Designing a minibinder against Vps29

The starting design is a 64-residue minibinder with three helices. It rests mainly by its second helix on strands, loops and a helix of its target, vacuolar protein sorting-associated protein 29 (Vps29) from Pichiaceae yeasts. All structures and binding effects here are predictions, not measurements, and they may be mistaken.

Target sequence: MLILALADLYVPERATDLPKQFKKLLQPNGKINKVVCLGNTGSSKLVKEYLESLTNDKSNFHMVRGETDTDVTLPQSLVLTVDNLKIGIINGFQVVPKTDALSLLNHARMMDADILISGGTHRVEAYTLDGKFFVNPGTATGAFTTDSLEPVDTSFCLLEVVNNTCTLYLYTLVDGDVKIDKLVYSKDSV

Starting binder sequence: PSDEEMLEIFDRVAARYNFTGGEFFMLQNEALVEFERRGGESLSAEDVERMIEEIAERYLRENQ

Predicted complex (target, then binder):
Amino acid sequence: MLILALADLYVPERATDLPKQFKKLLQPNGKINKVVCLGNTGSSKLVKEYLESLTNDKSNFHMVRGETDTDVTLPQSLVLTVDNLKIGIINGFQVVPKTDALSLLNHARMMDADILISGGTHRVEAYTLDGKFFVNPGTATGAFTTDSLEPVDTSFCLLEVVNNTCTLYLYTLVDGDVKIDKLVYSKDSV
Amino acid sequence: PSDEEMLEIFDRVAARYNFTGGEFFMLQNEALVEFERRGGESLSAEDVERMIEEIAERYLRENQ
Repeated sequence: MLILALADLYVPERATDLPKQFKKLLQPNGKINKVVCLGNTGSSKLVKEYLESLTNDKSNFHMVRGETDTDVTLPQSLVLTVDNLKIGIINGFQVVPKTDALSLLNHARMMDADILISGGTHRVEAYTLDGKFFVNPGTATGAFTTDSLEPVDTSFCLLEVVNNTCTLYLYTLVDGDVKIDKLVYSKDSV
Repeated sequence: PSDEEMLEIFDRVAARYNFTGGEFFMLQNEALVEFERRGGESLSAEDVERMIEEIAERYLRENQ
């Protein structure tokens, strides 16, 4: 199963659209089974419709609430069961300080998640802690954050899950070029 | 080749080399970069398919 995860778009409030380099890669081609949007998407209905179009069915589009989202019907968290893995999803505004690995680990434990996808920092992270995998896709549009003066990571990720293994593909836009990093996580085998 | 023809070539090559969905996106990115380097739209569909096959074969050698 292939999952697109992206966050912190802020369209049109902080960015006009996803970069053209990302949109050229992310087309309705039947390869993406689920889209997971971590919130702070902005007010553009067109961008949301575009993200929904990347799957074959709207039931495969999942969104959680970020601190700037006005839609109160959005859940604050989700857990998806994909093969042998439980994937927890939050924006991350609930975490103080936002990058605190122990706080994220506590959230993953409370959700009974093997993988926790979180955002809100506009910075890419991927690491294993205490047998769990933690992923932050950065910002898919390069939107600024008010929390830091440091450069943002213009990025998204693809998670490919087969049984108990997740292959993570991190896509980052650096000086107009797309860079791809690959990481592999496996839950403890039986 | 048009955007649709390019997608058909990617699908055909990815299937031939048994690429996963994640590997398809890596192939696509590598091929788009190389397509522009080699002259872009001046390339024939046959030239583009050969180019994409070369990229796929290189990927498999490097990621066995």

Along helix 2, the binder's Phe25 lies among the target's Leu2, Leu25, Lys31, Ile32 and Leu158. Binder residues Met26 and Asn29 cover a neighbouring patch formed by the target's Tyr169, Tyr171, Val178 and Ile180. Where the helix begins, the binder's Thr20, Gly21 and Gly22 hydrogen-bond to the target's Glu160, while Asp11 in helix 1 forms a salt bridge with the target's Lys31. Each candidate is made from the best design so far, called the parent sequence, and compared with it. All edits are to the binder.

1. Editing Phe25 to Arg, in helix 2, gives a candidate that ranks lower. Arginine still touches the target's Leu2 and Ile32 and hydrogen-bonds to the backbone of its Leu25, but no longer packs against Leu158 or Lys31. The salt bridge from binder Asp11 also goes. New hydrogen bonds to the target's tyrosines elsewhere apparently cannot offset placing a charge in a largely nonpolar pocket.

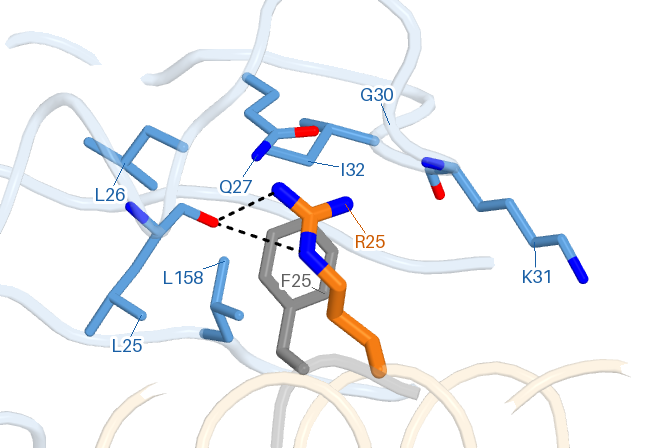
Phe25 to Arg, with the old side chain in gray, the new one in orange and target residues, including Leu25, Lys31, Ile32 and Leu158, in blue. These views use one predicted model apiece and draw its polar contacts as dashes; only those that persist from model to model count as bonds in the text.

2. With Asp11 to Ser and Leu32 to Lys together, the candidate ranks far lower, and its position on the target cannot be reliably modelled. Serine lacks the charge that paired with the target's Lys31, and the new lysine replaces a helix 2 leucine that lay against the target's Lys24, where like charges could repel. Either edit, or both, may be responsible.

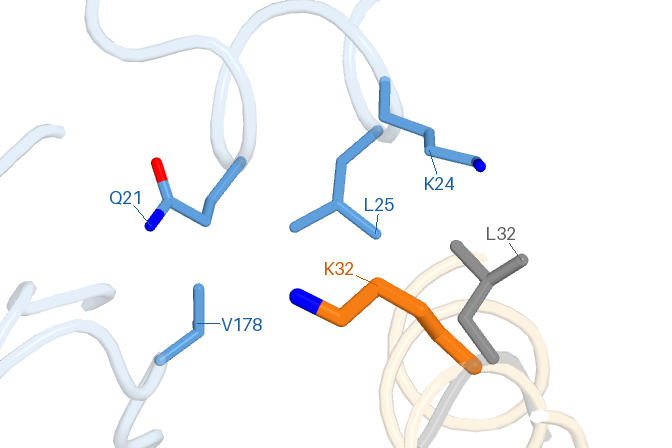
Leu32 to Lys, with the variant laid onto the earlier design's pose, near the target's Gln21, Lys24, Leu25 and Val178.

3. Phe25 to Asp ranks far lower, again leaving no dependable placement of the binder. Aspartate is short and charged, so it would probably give up its surrounding water while filling little of the space between the target's Leu2, Ile32 and Leu158. The starting design remains the parent sequence.

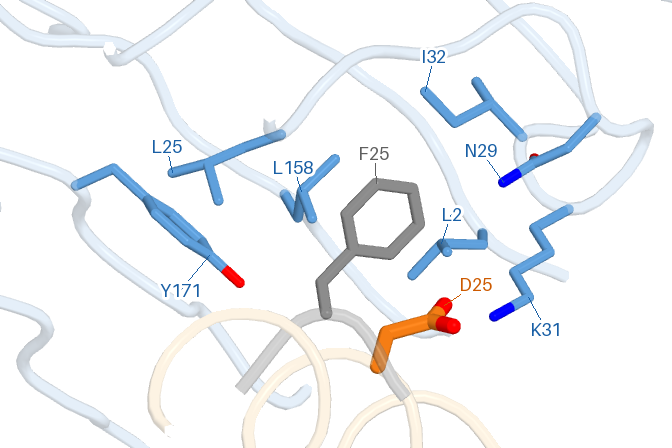
Phe25 to Asp, shown with the target's Leu2, Leu25, Ile32 and Leu158.

4. Tyr59 to Trp, in helix 3, leaves the ranking about the same. The tyrosine only grazes the target's Lys182, and the tryptophan finds no lasting contact. Exchanging aromatic rings at this fringe seems to matter little, and the edit is not kept.

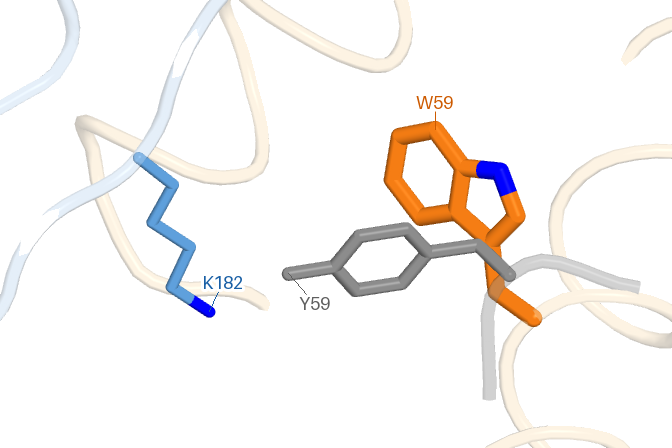
Tyr59 to Trp, shown with the target's Lys182.

5. The candidate with Met26 to Val ranks higher and becomes the parent sequence. Valine keeps this helix 2 position packed against the target's Tyr169 and Ile180, although a hydrogen bond to Tyr171 involving the backbone is lost. The contacts alone do not explain the gain. Possibly a compact side chain covers the patch with less loss of freedom than flexible methionine.

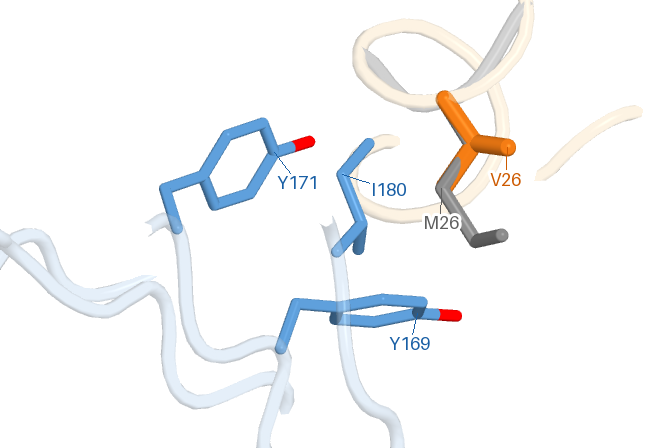
Met26 to Val, beside the target's Tyr169, Tyr171 and Ile180.

6. Shortening Glu23 to Asp, early in helix 2, makes the candidate rank far lower. Glutamate only brushes the target's Glu160 and Tyr169, whereas aspartate hydrogen-bonds to Tyr169. However, binder residues Leu7, Asp11 and Thr20 lose their contacts with the target's Asn29, Lys31 and Glu160, respectively. The new bond may come at the price of shifting the binder away from other partners.

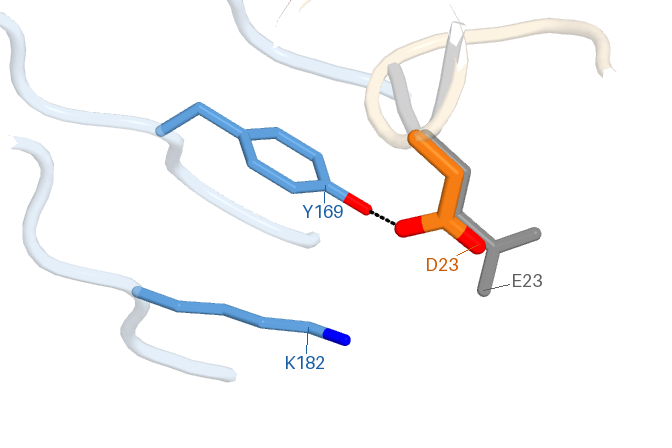
Glu23 to Asp, shown with the target's Tyr169 and Lys182.

7. Gly21 to Asp and Glu30 to Leu, both in helix 2, together rank higher and are carried forward. Asp21 trades glycine's backbone hydrogen bond to the target's Glu160 for a salt bridge with its Lys31, which Asp11 gives up. Leu30 packs against the target's Ile180, where glutamate had no regular partner. Elsewhere, binder Leu7 leaves the target's Asn29, while binder Phe25 and Gln28 gain contact with it. Both edits make chemical sense, pairing opposite charges and nonpolar surfaces, but their contributions cannot be separated.

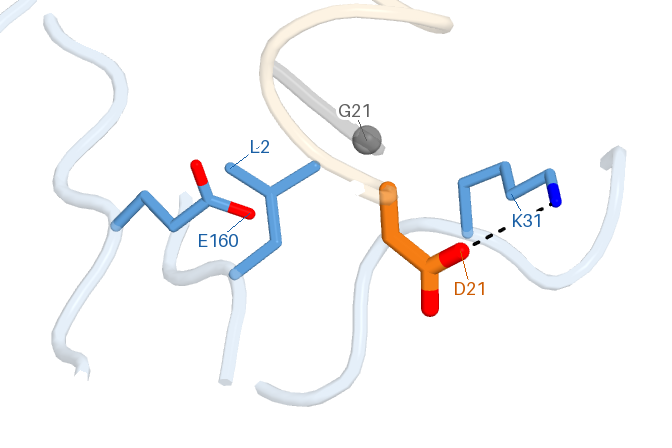
Gly21 to Asp, near the target's Leu2, Lys31 and Glu160.

8. Phe25 to Leu ranks level with the parent sequence and is not adopted. Leucine retains the target's Leu2, Ile32 and Leu158 but misses Leu26, Asn29 and Lys31, and binder Gln28 loses its hydrogen bond to the target's Asn29. Set beside arginine and aspartate, this suggests that the pocket needs nonpolar character more than an aromatic ring.

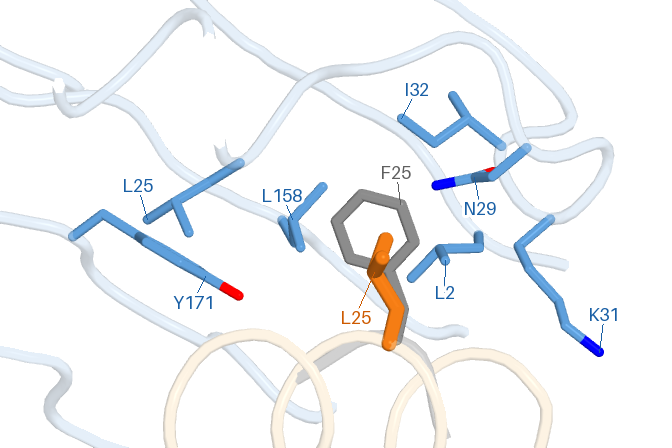
Phe25 to Leu, among the target's Leu2, Leu25, Ile32 and Leu158.

9. When the edit is Glu23 to His, the candidate ranks lower. Histidine hydrogen-bonds to the target's Glu160, and binder Tyr59 reaches its Tyr169. Meanwhile, binder Val26 parts from the target's Ile180, and Gln28 loses its bond to the target's Asn29. As with aspartate, a closer attachment at position 23 seems to disturb useful contacts elsewhere.

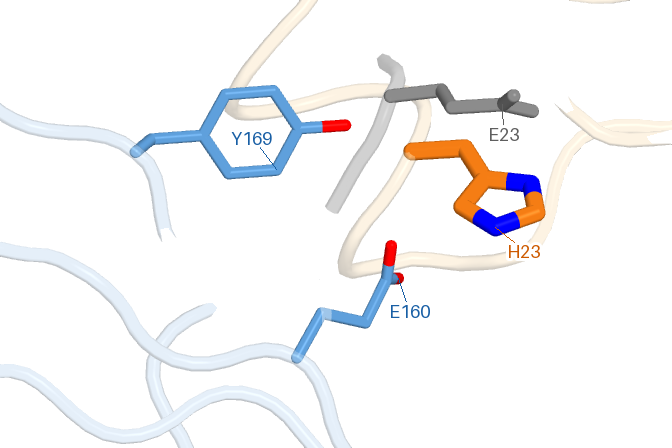
Glu23 to His, beside the target's Glu160 and Tyr169.

10. Leu32 to Ile makes no appreciable difference to the ranking, so leucine stays. In the parent sequence it leans on the target's Leu25, and isoleucine does the same while also touching the target's Lys24. The two side chains match in size and hydrophobicity, which probably lets either serve.

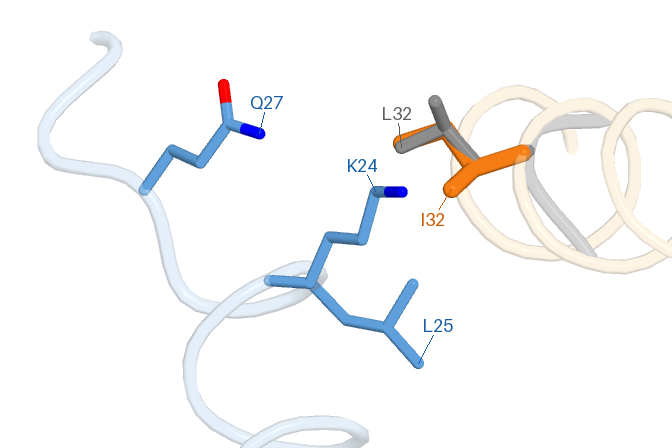
Leu32 to Ile, near the target's Lys24, Leu25 and Gln27.

11. A candidate carrying Phe25 to Val ranks about the same, and the parent sequence is unchanged. Valine reaches only the target's Leu2 and Lys31, letting go of deeper partners such as Ile32 and Leu158, and the hydrogen bond from binder Gln28 disappears. That so much packing can go unpenalized suggests that avoiding charge here matters more than filling the pocket.

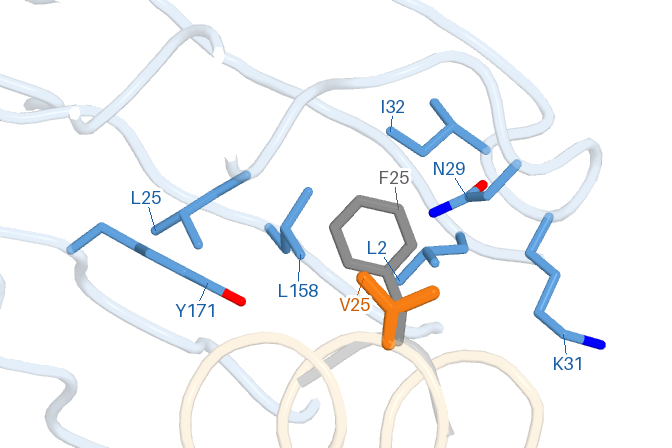
Phe25 to Val, shown with the target's Leu2, Lys31, Ile32 and Leu158.

12. Combining Gly22 to Lys with Tyr59 to Gln ranks far lower. Lysine touches the target's Leu2, but the backbone hydrogen bond that glycine made to the target's Glu160 is gone, as is the one from binder Thr20. Gln59 only skims the target's Lys182, to which Tyr59 hydrogen-bonds in the parent sequence. A long side chain may crowd the start of helix 2, though neither edit is tested alone.

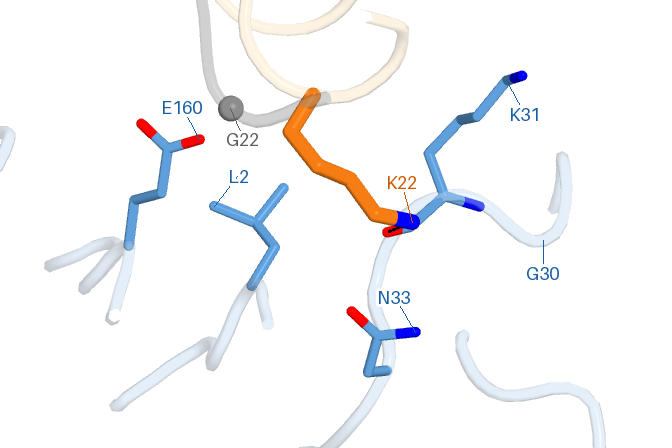
Gly22 to Lys, near the target's Leu2, Lys31 and Glu160.

13. The ranking holds steady with Asp3 to Tyr, in helix 1, and the edit is set aside. A salt bridge to the target's Lys24 gives way to glancing contact with its Lys24 and Gln27, while binder Leu32 picks up packing on that lysine. The bridge seems dispensable, perhaps because water competes for charges at the interface's edge.

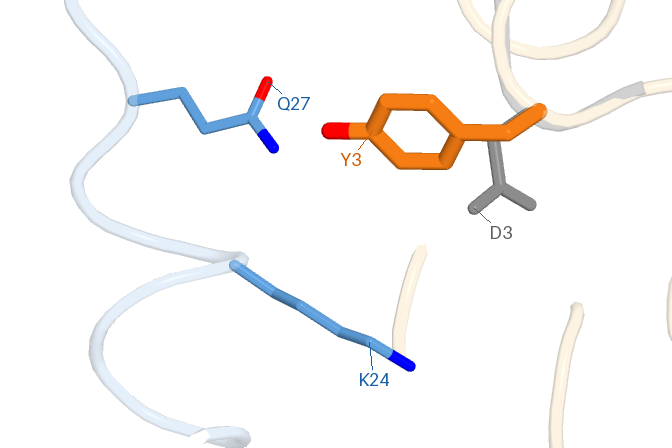
Asp3 to Tyr, beside the target's Lys24 and Gln27.

14. Asn63 to Trp, at the end of helix 3, ranks neither clearly higher nor lower and is not retained. Asparagine touches and hydrogen-bonds to the target's Lys182. Tryptophan keeps a backbone hydrogen bond there and spreads over the target's Tyr169, Ile180 and Asp181, and binder Tyr59 gains a bond to Tyr169. Why the broader contact brings no predicted benefit is unclear.

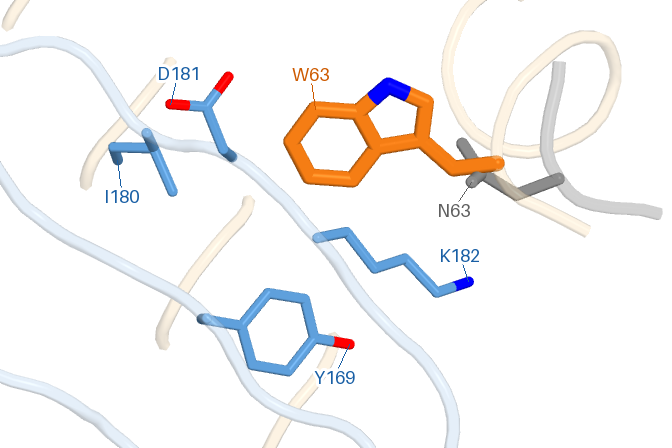
Asn63 to Trp, shown with the target's Tyr169, Ile180, Asp181 and Lys182.

15. Lengthening Val33 to Leu, in helix 2, ranks higher, and the edit is kept. Valine packs against the target's Leu25, whereas leucine spans both that residue and Val178. The extra reach probably buries more nonpolar surface, and leucine is also generally better suited to a helix.

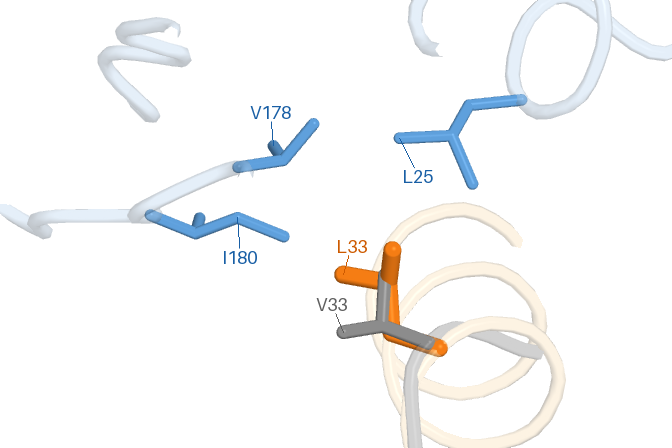
Val33 to Leu, near the target's Leu25, Val178 and Ile180.

This candidate is the best overall. It carries Gly21 to Asp, Met26 to Val, Glu30 to Leu and Val33 to Leu, ranks far higher than the starting design, and has a confidently predicted interface.

Final binder sequence: PSDEEMLEIFDRVAARYNFTDGEFFVLQNLALLEFERRGGESLSAEDVERMIEEIAERYLRENQ

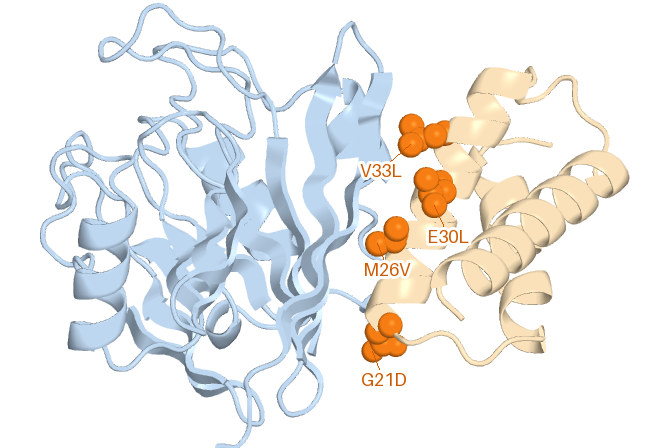
The whole final complex, with the target in pale blue, the binder in pale orange and the side chains that differ from the start as orange spheres.

Against this target, the predictions favor a binder whose second helix presents a nonpolar face. Position 25 needs a hydrophobic side chain for the pocket around the target's Leu2, Ile32 and Leu158, where Phe, Leu and Val rank alike. Valine at 26 and leucine at 33 suit the surface running from the target's Tyr169 and Ile180 to its Val178 and Leu25, and either Leu or Ile serves at 32. Leucine at 30 against the target's Ile180 and aspartate at 21 opposite its Lys31 are favored as a pair.

The predictions also favor keeping binder Glu23, along with Thr20 and Gly22 hydrogen-bonded to the target's Glu160. They argue against charge at position 25 and against Asp or His at 23. Lysine at 22 or 32 is suspect, although each appears only alongside another edit. Larger aromatic side chains at the outlying positions 3, 59 and 63 offer no predicted gain, even where they add contact.